The starting design is a 71-residue minibinder that rests a strand and a helix against Kelch-like protein 10 from Ictaluridae, the North American catfishes. The target sequence may cover just one domain.

Target: MNYHSYSNQLCDTIIEVEGTHFHAHKSVLCELSPYFSALFTRWSSPGQFMYTVPGVTPNIMKSIIQYGYSQQITITQTNVKAVLEAAYYLLVEDIVHLCHQFLVKRLCPKNCTEILRLATAHSWHELRDRASLMVKQSQIYCQLRSNSRGLGDRSGRRRQTPYTLRHSSSN

Starting design: MALKVKRKPDADNDYTRLDLYRTRSDDGNEDNDTVTLTFFKKDDDDSFPESFTYPLSQVEFILEHRGFEII

Predicted structure:
């Protein structure tokens, strides 16, 4: 039998995000992600109670913390990208997986370019291949309708700068 | 100083390149510097990478988690 009596009186930490404070239990957050384990052990001072987390917004952090307690998170078309990016940032693999499943179910011509980008970034090879095919099919359809050259999709982003790591401000 | 990294030989990922860009804090305190990490999956230019910015102190841990090591 599981009993979960998590009250504010029993909380042992505060997560601070952009001025918003979330009272929580370190044990819950450590099970949620190794990011929090490192935050409380490797990146902390003795006796530290409040921890500032950059790189995520308060509303998304609230949802991620609530997932740690309830194992439930609402993923929608409007929030999936933001939830995925925050979960990836915080090393919350459970939520990354849930976002993956959501995107697999929602792949369509309207969103295939964005899904291609996300699937490539996250090594979701099957989803990437399916999205890539949809992008190419859309390009073929556009060219046939234009009856002219020149509307082909060119992913004309320059090659990423081919540098190894540089600290631009080290000097 | 520059951070040099390489992909771990047994990493369970298909990252092909990592760009690290360090941003100095306005106050000149190196402890407040951040690093923007960009992870790439292919060698050609049709990749669509995502970037993430972490405090400098967290970067080694994040890199190790993502299958890279500092050399």
């Amino acid at each position: 039998m599981n009993y979960h009596s998590y009250s504010n009186q029993l909380c042992d930490t505060i997560i601070e995000v952009e001025g918003t404070h979330f009272h929580a239990h370190k044990s819950v957050l450590c099970e949620l992600s190794p990011y929090f384990s490192a935050l409380f052990t490797r990146w902390s001072s003795p006796g530290q109670f409040m921890y500032t987390v950059p790189g995520v917004t308060p509303n998304i952090m609230k949802s991620i913390i609530q997932y740690g307690y309830s194992q439930q998170i609402t993923i929608t078309q409007t929030n999936v990208k933001a939830v995925l990016e925050a979960a990836y940032y915080l090393l919350v693999e459970d939520i990354v997986h849930l976002c993956h499943q959501f995107l697999v179910k929602r792949l369509c011509p309207k969103n295939c370019t964005e899904i291609l980008r996300l699937a490539t970034a996250h090594s979701w090879h099957e989803l990437r291949d399916r999205a890539s095919l949809m992008v190419k099919q859309s390009q073929i359809y556009c060219q046939l309708r234009s009856n002219s050259r020149g509307l082909g999709d060119r992913s004309g982003r320059r090659r990423q700068t081919p540098y190894t790591l540089r600290h631009s401000s080290s000097n | 100083m520059a951070l040099k990294v390489k992909r771990k030989p047994d990493a369970d990922n298909d990252y092909t390149r990592l760009d690290l860009y360090r941003t100095r804090s306005d106050d000149g305190n190196e402890d407040n510097d951040t690093v923007t990490l960009t992870f790439f999956k292919k060698d050609d230019d049709d990749s669509f990478p995502e970037s993430f910015t972490y405090p400098l102190s967290q970067v080694e841990f994040i890199l190790e988690h993502r299958g890279f090591e500092i050399i």

The binder's fourth strand lays Phe52 and Tyr54 across a patch formed by target Tyr35, Tyr88 and Tyr89. The helix that follows reaches target Trp43 and Leu91, while binder Asp14 and Lys41 meet target Ser123 at another edge. Every structure here is a model, and every verdict on binding comes from a calculation rather than an experiment. Each design mutates the template, meaning the best design so far.

## Design 1: positions 22 and 48

Arginine 22 goes to tyrosine, and phenylalanine 48 to tyrosine. Arg22, on the second strand, has no lasting contact with the target, while Phe48, on the fourth, lies against target Arg117. Predicted binding is about the same, so the template stays. The binder shifts and Tyr48 meets target Arg117 and Thr120, suggesting that either ring can serve here. Tyr22 finds no partner.

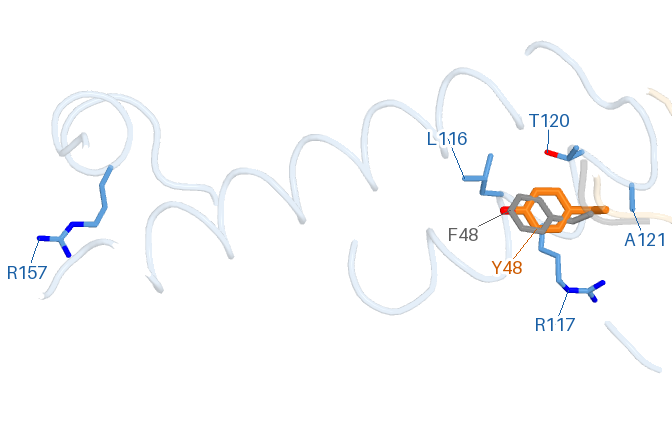
Phenylalanine 48 to tyrosine near target Arg117 and Thr120, with the old side chain gray, the new one orange and target residues blue. Dashes in these pictures mark polar contacts in a single prediction; a bond that most other predictions lack is treated as absent in the text.

## Design 2: positions 15 and 40

This design changes tyrosine 15 to methionine and phenylalanine 40 to histidine. Tyr15 hydrogen-bonds from a loop to target Tyr88, and Phe40 sits outside the interface. The pair makes little difference to predicted binding and is not kept. Neither new residue holds on to the target, and the binder moves, losing the bonds from Asp14 to target Ser123 and from Lys41 to the backbone of target Ala121. The contacts don't explain why this costs so little.

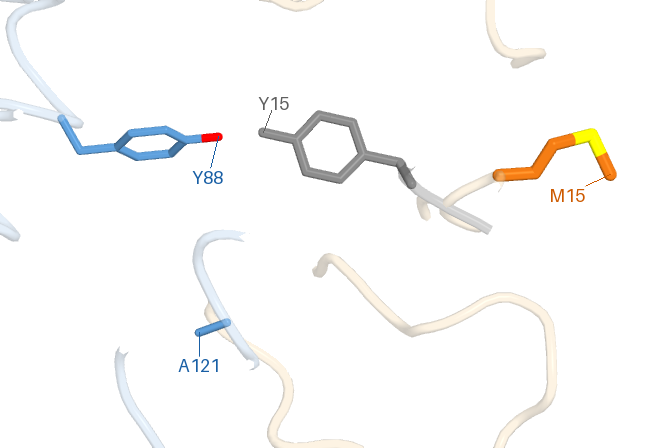
Tyrosine 15 to methionine, with target Tyr88 and Ala121.

## Design 3: positions 26 and 65

Next come aspartate 26 to proline, in a loop free of the target, and histidine 65 to tyrosine, where the helix touches target Leu91. The combination is predicted to strengthen binding and becomes the template. Tyr65 covers target Pro34 as well as Leu91 and hydrogen-bonds to target Glu93. The larger ring probably fits this nonpolar patch better, though Pro26, still out of contact, could help by stiffening its loop.

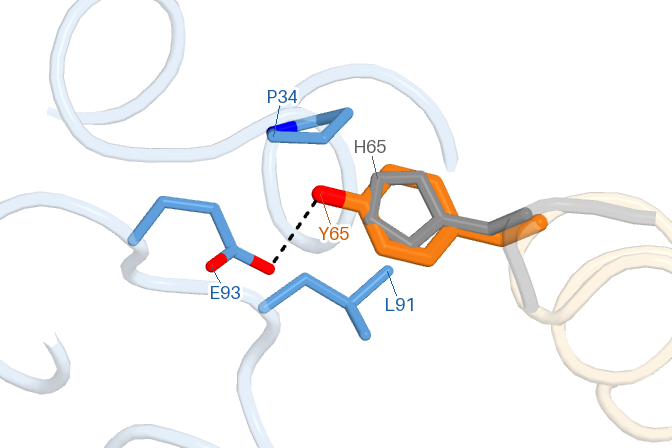
Histidine 65 to tyrosine beside target Pro34, Leu91 and Glu93.

## Design 4: positions 41 and 61

The mutations are lysine 41 to tyrosine and phenylalanine 61 to isoleucine. From the third strand, Lys41 touches target Thr120 and hydrogen-bonds to Ser123 and the Ala121 backbone. In the helix, Phe61 nestles among target Pro34, Ala38, Arg42, Trp43 and Leu91. Binding is predicted to weaken, and both are dropped.

Tyr41 rests on target Thr120 and Ala121 without those bonds, and Ile61 misses target Pro34 and Leu91. The binder shifts, parting Tyr65 and Arg66 from target Glu93. Isoleucine may be too small to span the patch, but either mutation could be responsible.

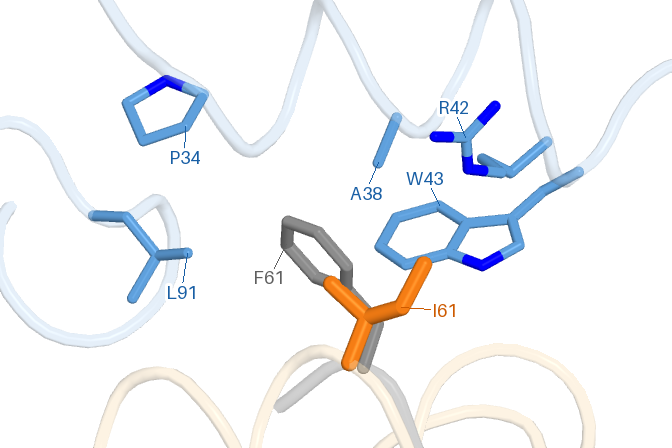
Phenylalanine 61 to isoleucine among target Pro34, Ala38, Arg42, Trp43 and Leu91.

## Design 5: positions 48 and 58

Here phenylalanine 48 goes to aspartate and glutamine 58 to aspartate. In this template Phe48 leans on target Arg117 and Thr120. Gln58, in the helix, lies against target Tyr35 and Trp43 and hydrogen-bonds to the tyrosine. The pair is predicted to weaken binding sharply, so the template stands.

Asp48 loses steady contact. Asp58 keeps target Tyr35 and gains a salt bridge to target Arg42, but binder positions 57, 58 and 61 all let go of target Trp43. The new charge pair apparently cannot repay the packing lost at the two sites.

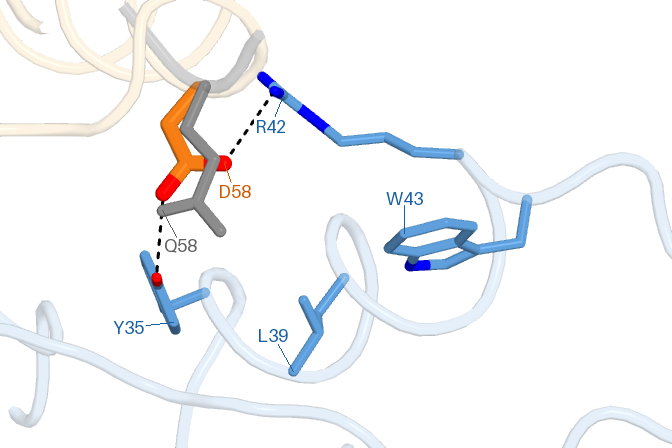
Glutamine 58 to aspartate, with target Tyr35, Arg42 and Trp43.

## Design 6: positions 53 and 58

Threonine 53 to tyrosine accompanies glutamine 58 to valine. Thr53, on the fourth strand, bonds through its backbone to target Tyr89, and Gln58 engages target Tyr35 and Trp43. Predicted binding is much weaker, and neither mutation stays. Tyr53 preserves the backbone bond, whereas Val58 touches only target Trp43. Losing Tyr35 is the likelier cause, since valine's short side chain cannot hydrogen-bond, although a cost from Tyr53 remains possible.

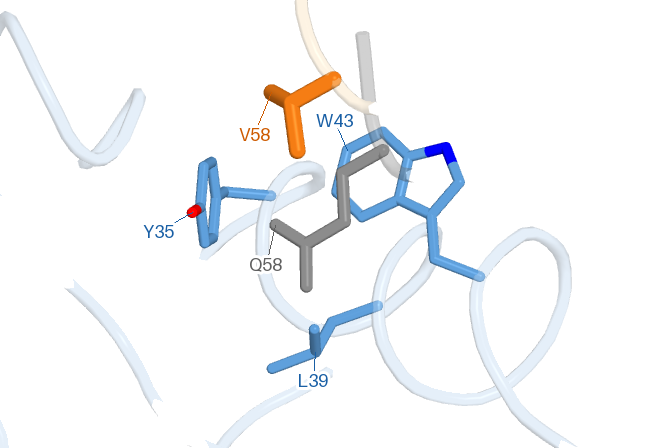
Glutamine 58 to valine near target Tyr35 and Trp43.

## Design 7: positions 57 and 65

Two helix residues change, serine 57 to lysine and tyrosine 65 to phenylalanine. Ser57 makes a backbone hydrogen bond to target Trp43, while Tyr65 covers target Pro34 and Leu91 and bonds to Glu93. Predicted binding holds level, and the template is unchanged. Lys57 adds packing and another bond to target Trp43. Phe65 gives up its hydrogen bond but touches the same neighbors, hinting that the ring matters more than the hydroxyl.

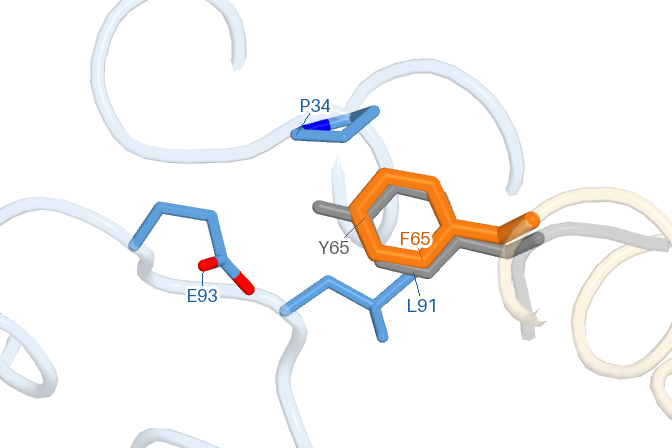
Tyrosine 65 to phenylalanine beside target Pro34, Leu91 and Glu93.

## Design 8: position 48

Phenylalanine 48 to tyrosine now appears alone, altering the ring that rests on target Arg117 and Thr120. It is predicted to leave binding much as it is, and Phe48 stays. Tyr48 only grazes target Arg117, so snug packing at this edge may contribute little.

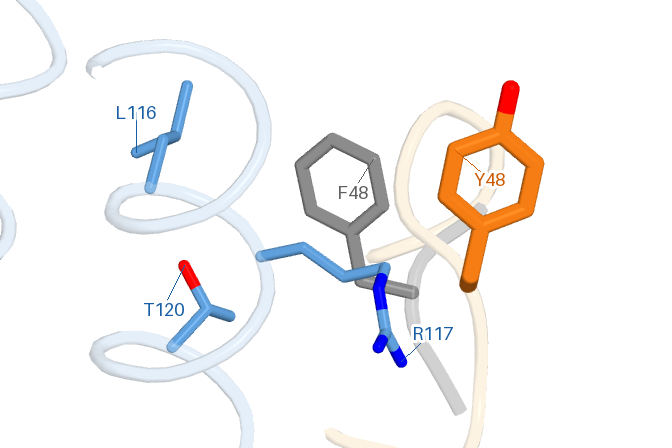
Phenylalanine 48 to tyrosine, with target Leu116, Arg117 and Thr120.

## Design 9: positions 54 and 65

This design pairs tyrosine 54 to phenylalanine with tyrosine 65 to methionine. Tyr54 sits against target Tyr35 and Tyr89, hydrogen-bonding to the latter's backbone. Tyr65 contacts target Pro34, Leu91 and Glu93. The prediction is a large weakening of binding, and the design is set aside.

Phe54 retains only target Tyr89, and Met65 only target Pro34 and Leu91. As the binder moves, Phe61 and Ile62 leave target Leu91, and Arg66 loses its salt bridge to target Glu93. The hydroxyl at 54, the ring at 65, or both may keep the helix seated.

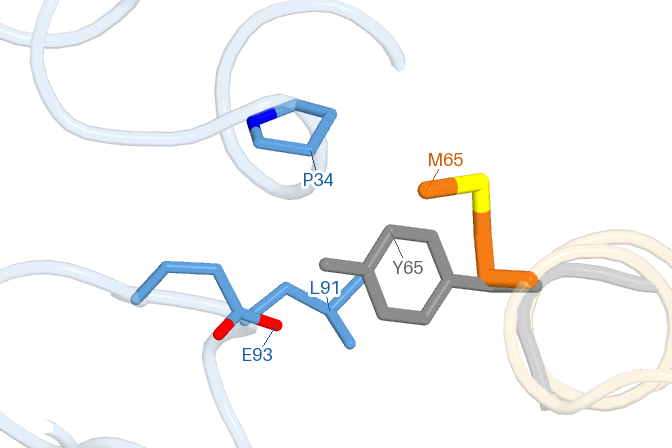
Tyrosine 65 to methionine near target Pro34, Leu91 and Glu93.

## Design 10: position 41

The sole mutation is lysine 41 to valine, replacing a side chain that touches target Thr120 and bonds to Ala121 and Ser123. It is predicted to strengthen binding, and Val41 joins the template. Valine keeps just the Thr120 contact, while binder Asp14 gains a backbone hydrogen bond to target Ser123. A short, branched residue suits a strand, and it may also leave room for the Asp14 loop to settle.

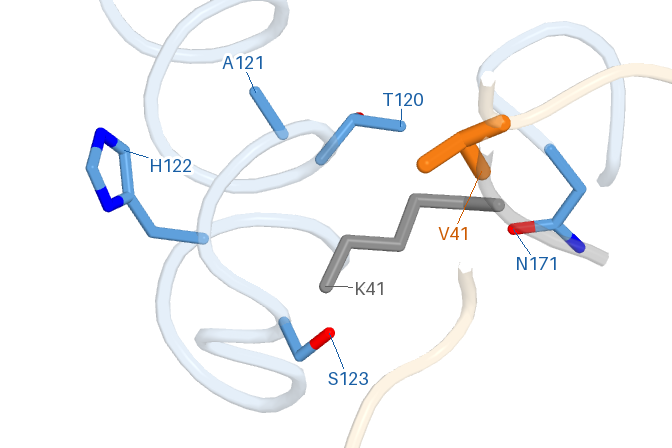
Lysine 41 to valine, with target Thr120, Ala121 and Ser123.

## Design 11: positions 52 and 65

Phenylalanine 52 goes to tyrosine, and tyrosine 65 to phenylalanine. Phe52 lies on target Tyr88 and Tyr89, and Tyr65 on target Pro34 and Leu91, with a bond to Glu93. Computed binding hardly moves, so the template remains. Both new rings keep their neighbors, though the bond to Glu93 becomes a simple touch. Again the hydroxyl at 65 looks dispensable, and the one added at 52 finds no bonding partner on the target.

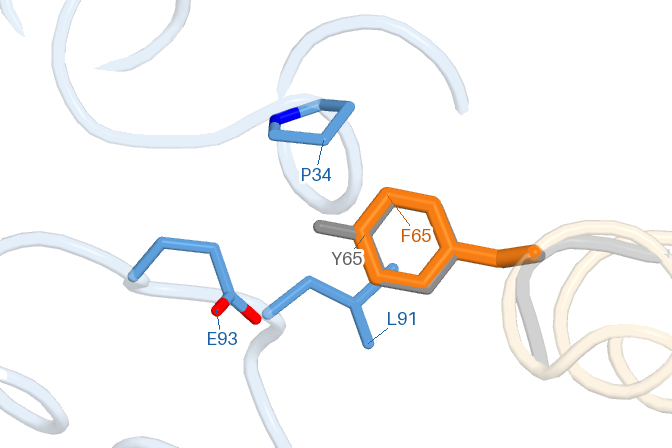
Tyrosine 65 to phenylalanine, shown with target Pro34, Leu91 and Glu93.

## Design 12: positions 54 and 66

Tyrosine 54 to phenylalanine returns, now with arginine 66 to lysine. Tyr54 bonds to the backbone of target Tyr89. From the helix, Arg66 lies against target Tyr88, bonds to its side chain and backbone, and forms a salt bridge with target Glu93. Together the mutations are predicted to weaken binding greatly, and neither is kept.

Phe54 still touches target Tyr35 and Tyr89 but cannot make the bond. Lys66 keeps only the packing and the bond to the backbone of target Tyr88, while binder Ile62 gains contact with target Tyr35. With packing largely intact, the missing polar links probably explain the loss, though the two positions' shares are unknown.

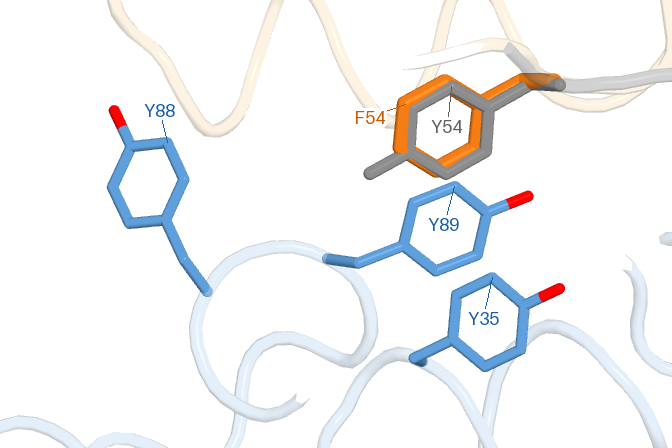
Tyrosine 54 to phenylalanine among target Tyr35, Tyr88 and Tyr89.

## Design 13: positions 41 and 65

Valine 41 changes to histidine and tyrosine 65 to lysine. Val41 touches target Thr120, and Tyr65 spans target Pro34, Leu91 and Glu93. Weaker binding is predicted, leaving the template in place.

His41 adds contact with target Ala121, and Lys65 keeps target Pro34 and Leu91 without pairing with Glu93, despite its opposite charge. In the shifted complex, binder Ile62 reaches target Tyr35, but Asp14 loses its backbone bond to target Ser123 and its packing against His125. Crowding at 41 and the missing ring at 65 are both plausible causes.

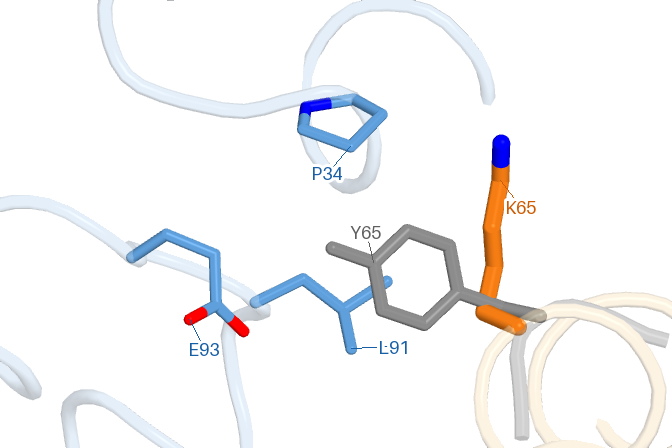
Tyrosine 65 to lysine beside target Pro34, Leu91 and Glu93.

## Design 14: position 14

Aspartate 14 goes to alanine. In the template, this loop residue hydrogen-bonds to target Ser123 and His125, rests against the histidine, and forms a salt bridge with target Arg128. The mutation is predicted to weaken binding and is discarded. Ala14 merely brushes target Thr120 and Ser123. This polar, positively charged corner seems to call for a carboxylate, which a methyl group cannot imitate.

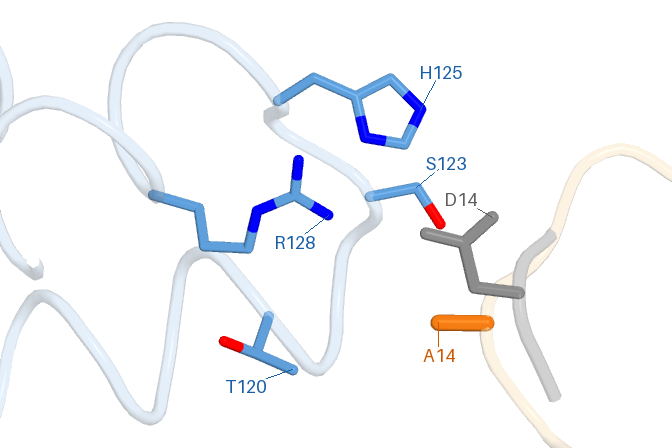
Aspartate 14 to alanine, with target Ser123, His125 and Arg128.

## Design 15: positions 43 and 47

This design changes aspartate 43 to valine on the third strand and serine 47 to glutamate on the fourth. Neither original residue has a lasting target contact. The pair is predicted to strengthen binding, and both enter the template. Val43 only skims target Thr120 and Glu47 remains free, so the contacts don't explain the gain. Valine may steady the strand, but neither mutation is tested alone.

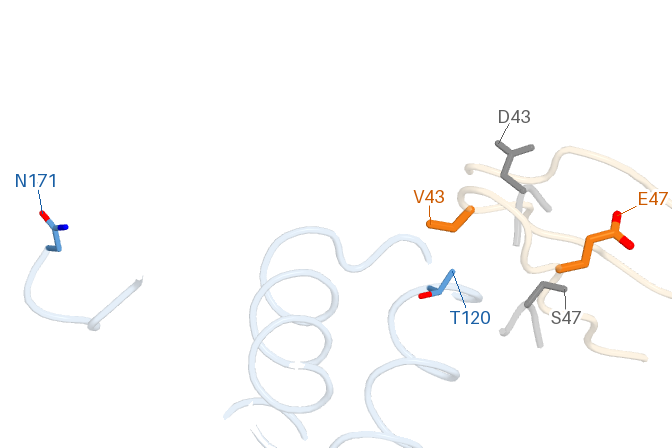
Aspartate 43 to valine and serine 47 to glutamate, with target Thr120 and Asn171.

## Design 16: positions 46 and 58

Aspartate 46 to isoleucine comes with glutamine 58 to glutamate. Asp46, on the fourth strand, is off the interface, while Gln58 touches target Trp43 and bonds to Tyr35. Predicted binding is essentially unchanged, and so is the template. Ile46 makes no lasting contact, and Glu58 reproduces glutamine's interactions. Unlike aspartate or valine, glutamate has both glutamine's length and a polar tip, which likely lets it reach both target rings.

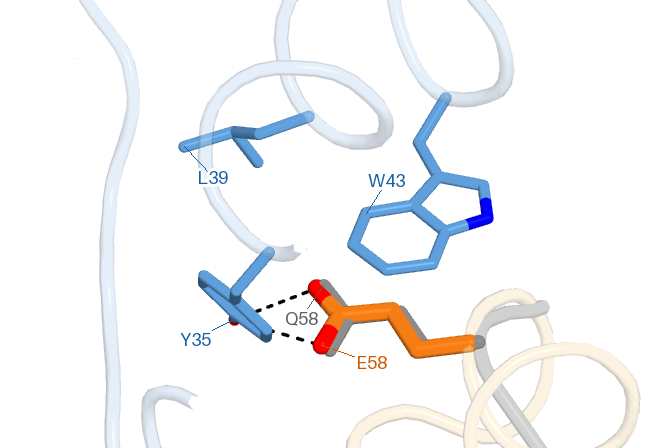
Glutamine 58 to glutamate near target Tyr35, Leu39 and Trp43.

## Design 17: positions 57 and 58

Serine 57 goes to proline and glutamine 58 to glutamate. Ser57 bonds through its backbone to target Trp43, and Gln58 contacts target Tyr35 and Trp43. The prediction shows no real change in binding, and the mutations are not adopted. All those contacts survive. Proline is probably tolerated because it sits near the start of the helix and the bond needs no serine side chain.

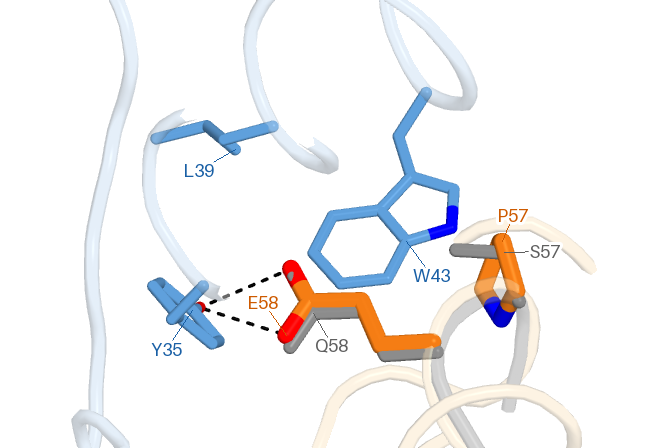
Glutamine 58 to glutamate and serine 57 to proline, with target Tyr35 and Trp43.

## What the target favors

The best overall is design 15, which carries Pro26, Val41, Val43, Glu47 and Tyr65. Its interface is modelled with confidence, and its predicted binding is far stronger than that of the starting design.

Final design: MALKVKRKPDADNDYTRLDLYRTRSPDGNEDNDTVTLTFFVKVDDDEFPESFTYPLSQVEFILEYRGFEII

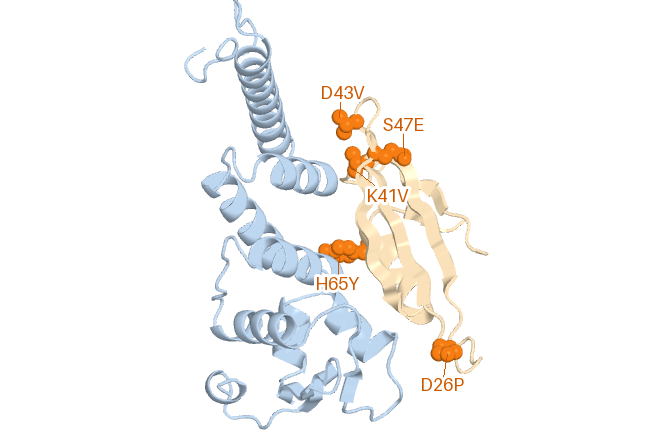
The whole final complex, with the target pale blue, the binder pale orange and side chains that differ from the start as orange spheres.

The predictions favor an aromatic center, with binder Phe52 and Tyr54 on the target's tyrosine patch, Phe61 spanning target Trp43 to Leu91, and tyrosine or phenylalanine at 65 over target Pro34 and Leu91. Around it they favor polar groups with a particular reach: the Tyr54 hydroxyl for the backbone of target Tyr89, glutamine or glutamate at 58 for target Tyr35, and Arg66 for target Tyr88 and Glu93. These preferences rest on paired mutations. Single mutations support aspartate at 14, facing target Ser123, His125 and Arg128, and a compact valine at 41.

Binder position 57 appears tolerant, and 48 and 52 accept phenylalanine or tyrosine. The predictions argue against stripping Asp14 of its carboxylate and, with the doubt that comes from paired mutations, against shortening 58, putting aspartate at 48 or a ring at 41, removing the rings at 61 and 65, or making the seemingly conservative swaps to phenylalanine at 54 and lysine at 66.